Nanobody mutations at the surface of ribosomal protein S10B

A binder at this site must cover aromatic and aliphatic side chains spread across strands and loops, while accommodating the charged groups among them. The target is 40S ribosomal protein S10B from Cryptophyceae, possibly a single domain of it, and the binder is a 126-residue nanobody. All structures and binding effects here are computed from a model's assessment of the interface, not measured.

Target sequence: MIITKQHKKIILTQIFKDGVLVIKKEKNVFDTNEKKIKNIAIIKLMKSLVSKGLITERFCWKFYYFILNDKGIKFLRKYLYIPENVVPLTLPFGN

Starting nanobody: DVQLVESGGGLVQAGGSLRVSCAASGRTFYTIMDGWFRQAPGKEREFVAAIYRIRGSTYYADSVKGRFTISRDSAKNTVYLQMNSLKPEDTAVYYCAAAQIVLDRRTNEAVLETYWGQGTQVTVSS

In silico complex, binder last:
């Protein structure tokens, strides 16, 4: 499934803002942002980030949990032009 | 660490209703998912319902959709499962669960940790 450049930016912005992306392993469930991006496309994008060492994957409760790590934060900040004073929701609990 | 304590289980007749509660105490920072699971005798533990705190989305197993409702009272740090139109096959021990993002002190990276309550028995008689 092909993901548009705009949809990719939306998904990457979401995981940066939240620090985590939780998605059910069901092909017909859409993202809650109402952009109608199929779960399998989001999962494929997330797995590519896992292979680049930018996020960590866990699967439990029939959900994928993709957790942004420090490398991923630096990468997405550059890619999305996010200022240094904006941090993921997960970061304050770790610092 | 977080501790989860379920309450509200009991015996109810088929067609009846029951609400189970899960009170959380201790370290409750950055819980991202609250969930309910159940285990009937001789069966594996199965997913019942979950609420994703960041987006507020709720999820249900097909067997309970339209009959069960998960909700949360953040002031009381309590998660509820309202069970309506109960059937004998809903008989099980019901477990609440929480998924939290925590810092792994060895790697200094955010990781997912899960926590479980001890369970509350729900018995639906015919």
């Amino acid at each position: 499934m092909i993901i548009t450049k705009q949809h990719k930016k939306i998904i990457l912005t979401q995981i940066f803002k939240d620090g985590v992306l939780v998605i059910k392993k069901e092909k017909n469930v859409f993202d809650t942002n109402e952009k109608k991006i199929k779960n399998i496309a989001i999962i494929k994008l997330m797995k590519s980030l896992v292979s680049k060492g930018l996020i960590t994957e866990r699967f439990c409760w029939k959900f994928y949990y993709f957790i942004l790590n420090d490398k991923g934060i630096k990468f997405l900040r550059k890619y999305l032009y996010i200022p240094e004073n904006v941090v993921p929701l997960t970061l304050p609990f770790g610092n | 660490d977080v501790q989860l304590v379920e309450s509200g289980g009991g015996l109810v007749q088929a067609g009846g209703s029951l609400r189970v509660s899960c009170a959380a105490s201790g370290r409750t920072f950055y819980t991202i998912m609250d969930g309910w699971f159940r285990q009937a005798p001789g069966k594996e533990r199965e997913f019942v319902a979950a609420i994703y705190r960041i987006r507020g989305s709720t999820y249900y197993a097909d067997s309970v959709k339209g009959r069960f409702t998960i909700s949360r009272d953040s002031a009381k740090n309590t998660v509820y499962l309202q069970m309506n139109s109960l059937k004998p096959e809903d008989t099980a021990v019901y477990y609440c669960a929480a998924a939290q993002i925590v810092l792994d002190r060895r790697t200094n990276e955010a990781v997912l940790e899960t926590y479980w309550g001890q369970g509350t028995q729900v018995t639906v008689s015919s």

Numbering runs sequentially along each chain, without an antibody scheme. Mutations are always in the binder, and each variant is built on and compared with the baseline, the best design up to that point.

1. With M33Y/A97L, predicted binding gets much worse. In the baseline, M33 of CDR1 rests against target V22, W61, F63 and Y65, and A97 of CDR3 also touches target W61. The variant has no reliable pose. Larger side chains may crowd this aromatic patch, but their effects cannot be separated.

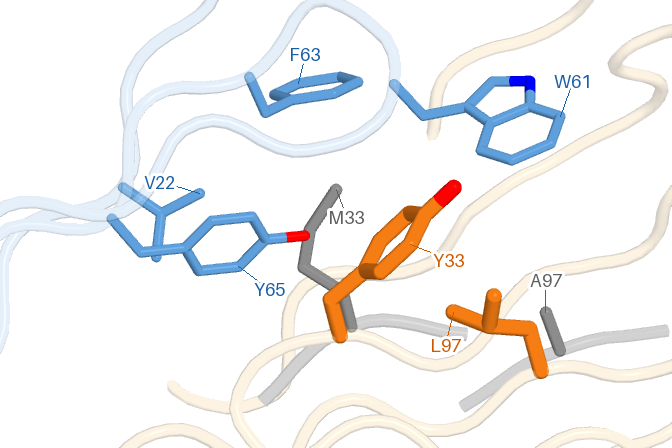
M33Y/A97L beside target V22, W61, F63 and Y65, with old side chains gray, new ones orange and target residues blue. Only one of the repeated predictions is pictured each time, with dashes for its possible hydrogen bonds; a bond that most other predictions lack is treated as absent in the text.

2. The N108G mutant should bind about as well as the baseline. This CDR3 asparagine only grazes target D70, and glycine makes no lasting contact, so there seems little to lose. The baseline keeps N108.

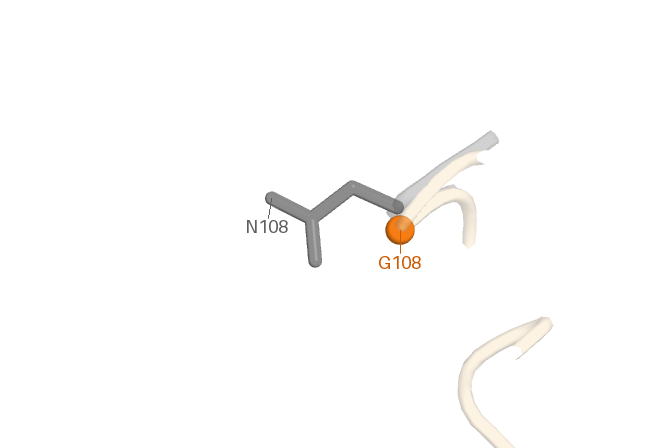
N108G, with no target residue near enough to draw.

3. Y52V, in CDR2, appears to leave modeled binding about the same. Valine lies against target V22 as tyrosine does, suggesting that a small hydrophobic group suffices here. Binder M33 loses target V22, while binder Y59 reaches target K24. The mutation is not kept.

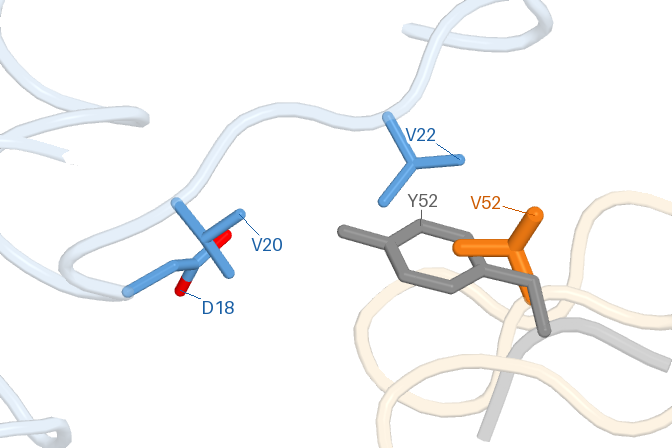
Y52V with target D18, V20 and V22.

4. For Y30N/M33Y, predicted binding falls sharply. Both CDR1 residues originally cover hydrophobic surface, Y30 at target L89, T90 and F93 and M33 around target W61. No dependable pose emerges. M33Y is shared with variant 1, which makes it the likely cause, though it is never tested alone.

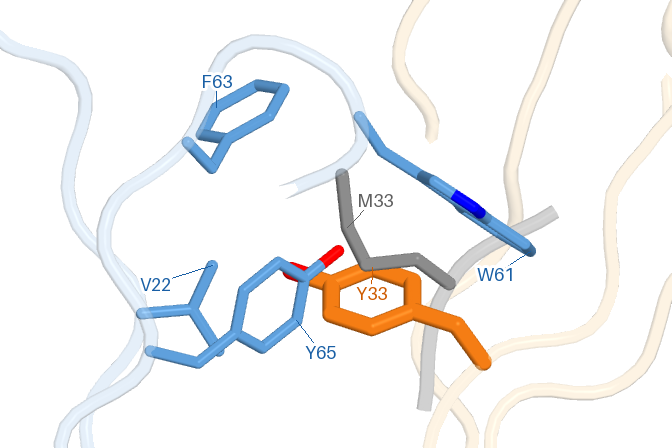
M33Y with target V22, W61, F63 and Y65.

5. The I32Q/L112K mutant should bind less avidly than the baseline. In CDR1, Q32 keeps target V20 but loses target Y65. In CDR3, K112 touches target C60, giving up leucine's packing against target R58 and Y65 and its backbone hydrogen bond to R58. The pose shifts. Polar side chains may suit the Y65 ring poorly, and lysine may be repelled by target R58.

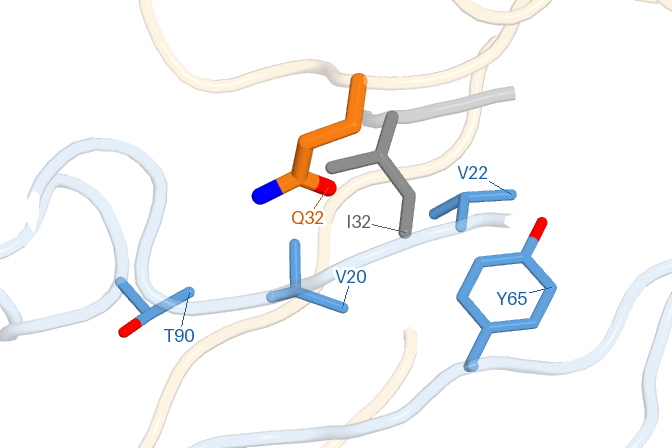
I32Q with target V20, V22, Y65 and T90.

6. Y30S/L112P appears to enhance binding in the model. S30 retains only target F93 from the tyrosine's contacts. P112 still lies against target R58 and Y65, without the backbone hydrogen bond, and binder R27 gains a hydrogen bond to the backbone of target F93. Proline may stiffen CDR3 while preserving nonpolar contact, but neither mutation is isolated. This pair becomes the baseline.

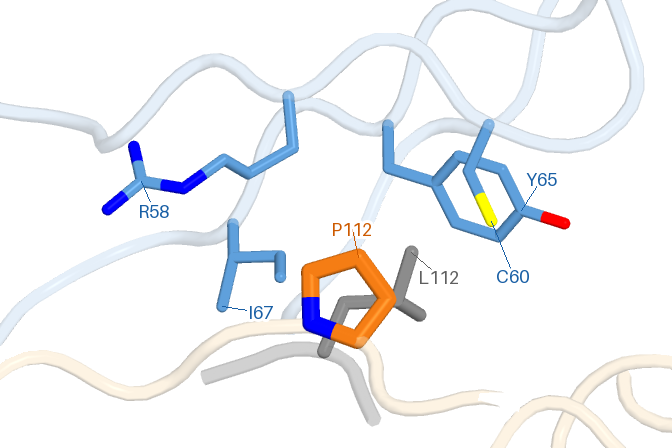
L112P with target R58, C60, Y65 and I67.

7. With I32V, predicted binding stays roughly where it is. The shorter side chain keeps target Y65 but no longer reaches target V20 or F93. Binder Y52 gains a hydrogen bond to the backbone of target V22, which may compensate. The baseline is unchanged.

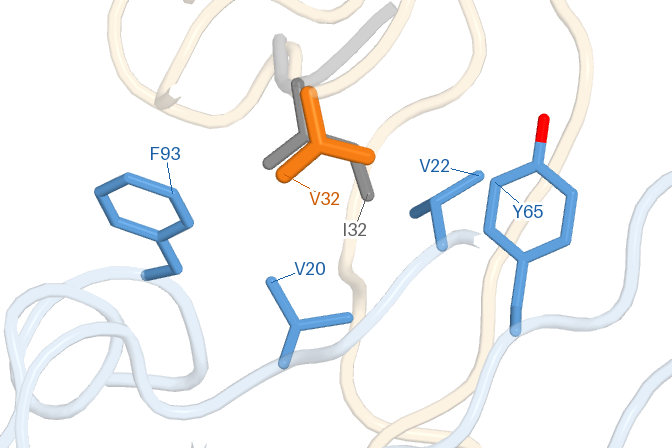
I32V with target V20, V22, Y65 and F93.

8. The F29D/I32V/A99V/A110P mutant should bind more avidly than the baseline. In CDR1, D29 gives up the contact with target F93, and V32 only brushes target Y65. In CDR3, V99 holds target W61 and Y65 as alanine does, while P110 settles against target I67, N69 and F93, where alanine merely skims target T56 and I67. Binder Y52 and R55 also reach target D31. Fuller CDR3 packing is a plausible cause, though the gain belongs to the whole set, which is carried forward.

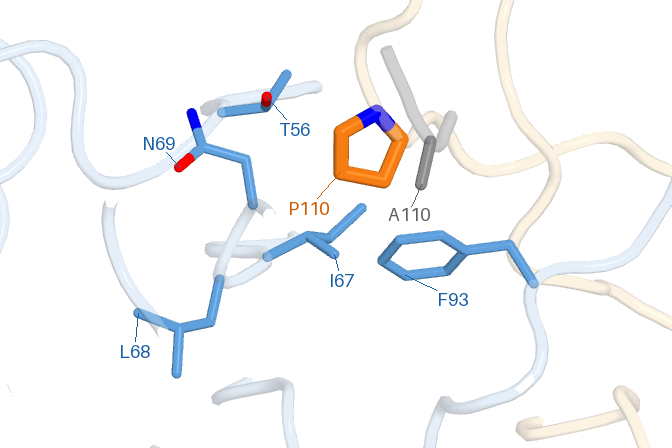
A110P with target T56, I67, L68, N69 and F93.

9. Y52W/R55T/I101L/L103V appears to impair modeled binding severely, leaving no trustworthy pose. In the baseline's CDR2, Y52 touches target V22 and D31, and R55 forms salt bridges with target D18 and D31, which threonine cannot make. In CDR3, I101 and L103 both contact target F93 and hydrogen-bond, backbone to backbone, with target G94. Disturbing either region could explain the loss.

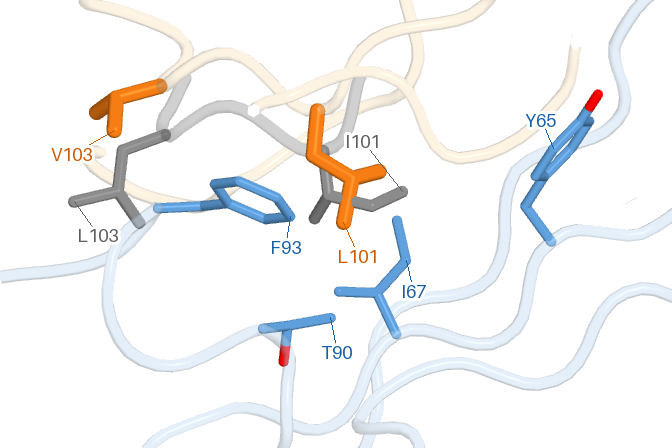
I101L and L103V with target Y65, I67, T90 and F93.

10. With E113Q, predicted binding gets better. Neither side chain at this CDR3 position holds a contact with the target, so local contacts do not explain the gain. Elsewhere, binder D29 meets target P92, and binder S30 touches target T90 and hydrogen-bonds to the backbone of P92. Removing the charge may help indirectly. Q113 joins the baseline.

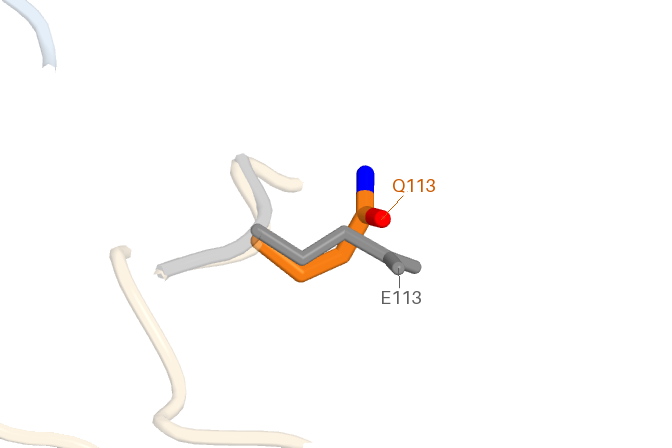
E113Q, with no target residue near enough to draw.

11. The Y59H mutant is expected to bind more weakly than the baseline. This CDR2 tyrosine lies against target K24 and F63 and hydrogen-bonds to target D31. Histidine keeps only F63, probably because it is too short to span the same surface. The CDR1 contacts with target T90 and P92 also disappear.

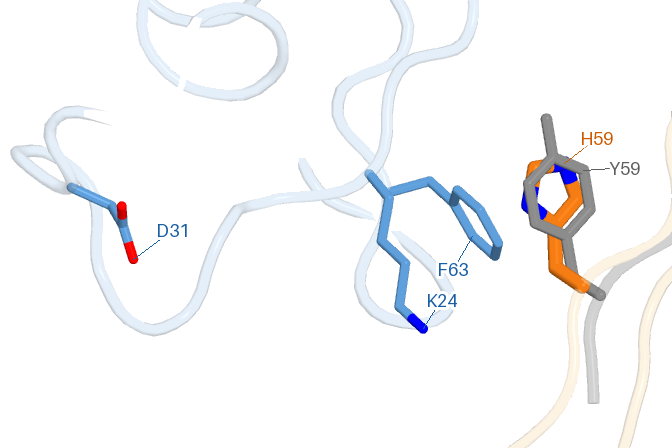
Y59H with target K24, D31 and F63.

12. I101L/P110A appears to weaken modeled binding greatly. L101 still touches target I67, T90 and F93 but loses the backbone hydrogen bond with target G94. A110 scarcely reaches target I67 and gives up target N69 and F93. Both changes plausibly loosen the hold of CDR3 around target F93.

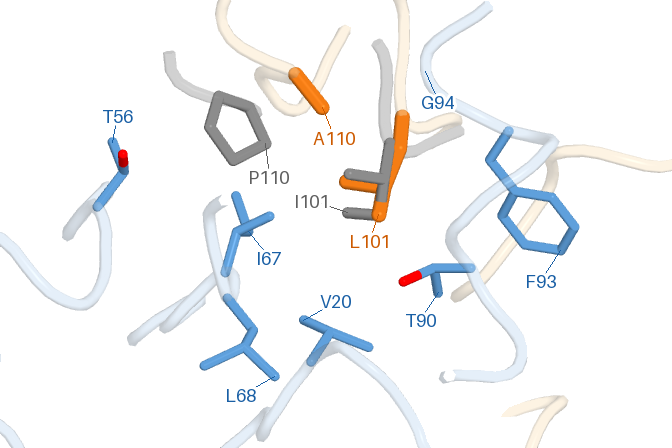
I101L and P110A with target residues including I67, T90, F93 and G94.

13. For D29L/Y52N, predicted binding gets worse. L29 loses the aspartate's contact with target P92, while N52 leaves target D31 and only grazes target V22. Since valine is tolerated at position 52 in an earlier baseline, polarity may matter more than size there, but D29L could equally be responsible.

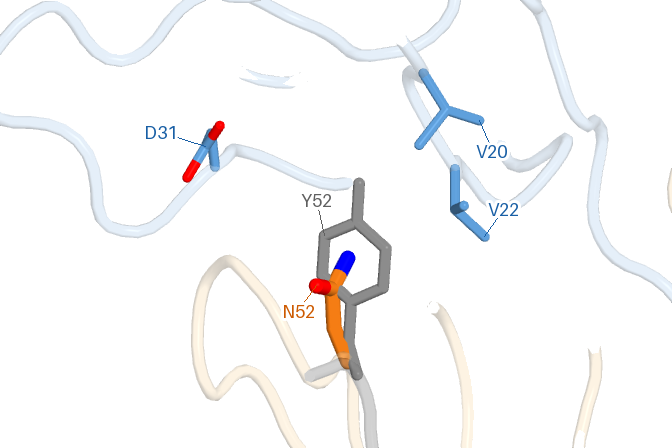
Y52N with target V20, V22 and D31.

14. The A97Y/V99W/V102T/P110D mutant should bind far less avidly than the baseline. No convincing pose is found. Large rings replace small CDR3 residues that sit against target W61, and may not fit. Polar groups also replace V102, beside target G94 and N95, and P110, beside target I67 and F93. No single cause can be assigned.

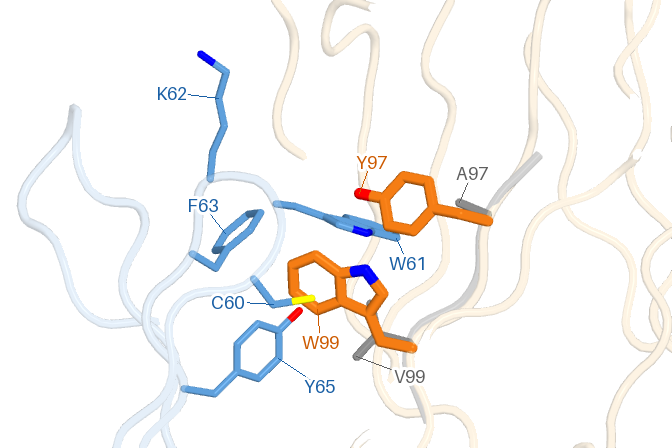
V99W and A97Y laid onto the baseline's pose, with target C60, W61, K62, F63 and Y65.

15. M33V appears to impair binding in the model. Methionine spans target W61, F63 and Y65, whereas valine reaches only Y65, and the CDR1 contacts with target T90 and P92 are lost. Taken with the tyrosine variants, this suggests a need for a long, flexible, slender side chain.

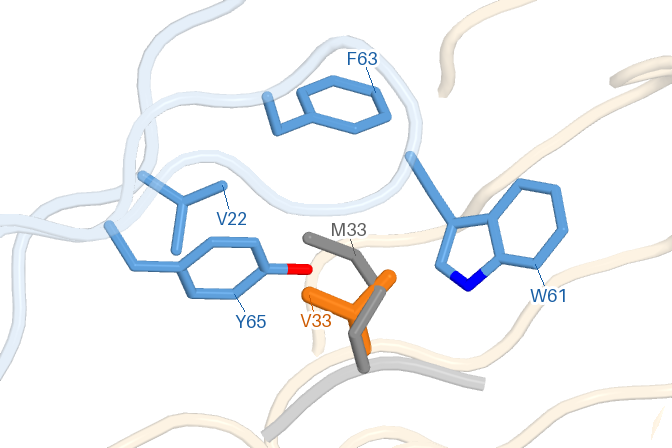
M33V with target V22, W61, F63 and Y65.

16. With R27Y/S30N/I101V/P110T, predicted binding drops steeply. In CDR1, position 27 stays peripheral, while N30 touches target F93 but loses serine's hydrogen bonds to the backbone of target P92 and G94. In CDR3, V101 loses target T90 and the backbone bond with G94, and T110 keeps only target I67. These losses around one target loop may add up.

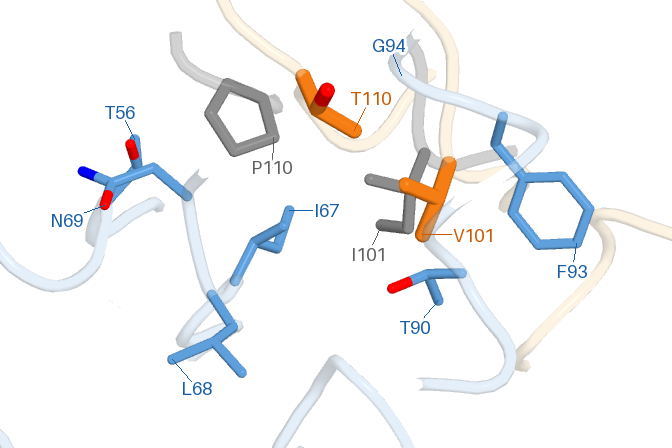
I101V and P110T with target residues including I67, N69, T90, F93 and G94.

17. The I101L mutant should bind much more weakly than the baseline. As in variant 12, leucine preserves the packing against target I67, T90 and F93 but not the backbone bond with target G94, and CDR1 loses target T90 and P92. This mutation alone suffices for a large predicted loss. Isoleucine's exact shape probably aligns the backbone, since its isomer lacks the bond, as does the shorter valine in variant 16.

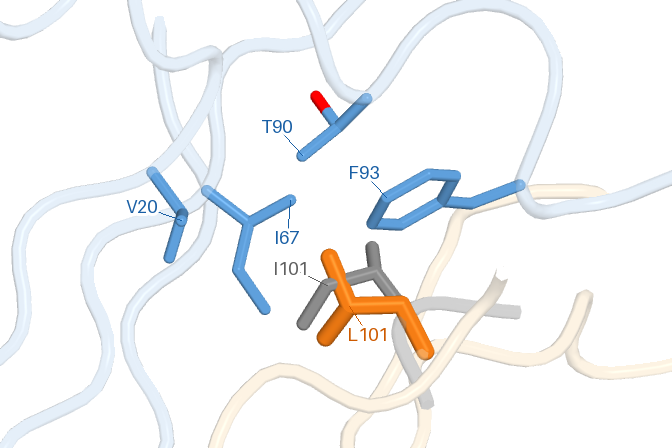
I101L with target V20, I67, T90 and F93.

18. L103Y appears to impair modeled binding heavily. Tyrosine touches target L91 and hydrogen-bonds to the backbone of target L68, but abandons leucine's packing against target F93 and its backbone bond with target G94. The larger side chain seems to disrupt the pairing of CDR3 with this loop, and its new contacts do not compensate.

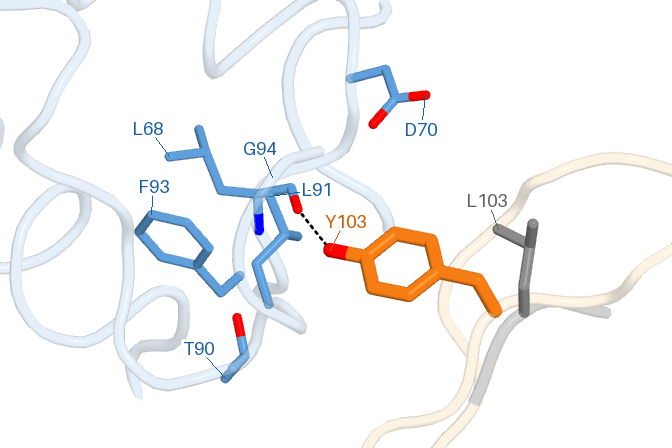
L103Y with target L68, D70, T90, L91, F93 and G94.

The best design overall is variant 10, which carries F29D/Y30S/I32V/A99V/A110P/L112P/E113Q. It has a confidently modeled interface and is predicted to bind far better than the starting nanobody.

Final nanobody: DVQLVESGGGLVQAGGSLRVSCAASGRTDSTVMDGWFRQAPGKEREFVAAIYRIRGSTYYADSVKGRFTISRDSAKNTVYLQMNSLKPEDTAVYYCAAVQIVLDRRTNEPVPQTYWGQGTQVTVSS

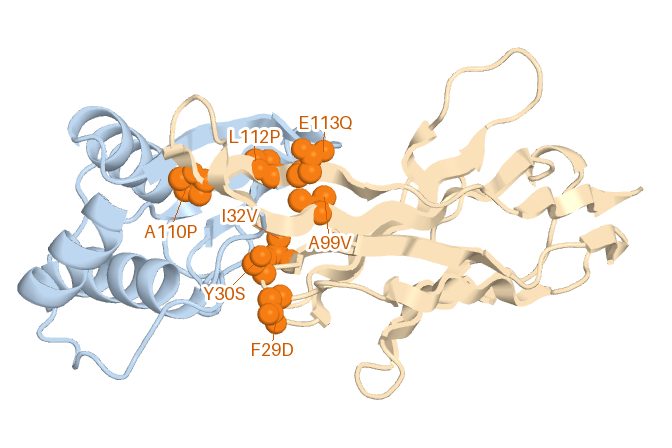
The final complex, with the target pale blue, the binder pale orange and side chains that differ from the start as orange spheres.

The predictions favor a close fit to the target loop from T90 to N95. Binder I101 and L103 supply aliphatic packing against target F93 and backbone hydrogen bonds with target G94, supported by P110 and a small hydroxyl side chain at position 30. Even I101L is poorly tolerated, as is tyrosine at 103.

Around target W61, F63 and Y65, the models favor flexible methionine at binder position 33, small nonpolar residues at 97 and 99, and proline at 112. Variants that add bulk at 33 or 97 lose a reliable pose, although all carry several mutations, and shortening M33 also costs predicted binding.

At target D18 and D31, the favored design offers binder R55 for salt bridges and Y59 for a hydrogen bond to D31, with a hydrophobic surface at position 52 against target V22. Neutral glutamine is preferred to glutamate at binder position 113. The changes to avoid are those that crowd the aromatic patch, shorten Y59 or disturb the backbone pairing with target G94.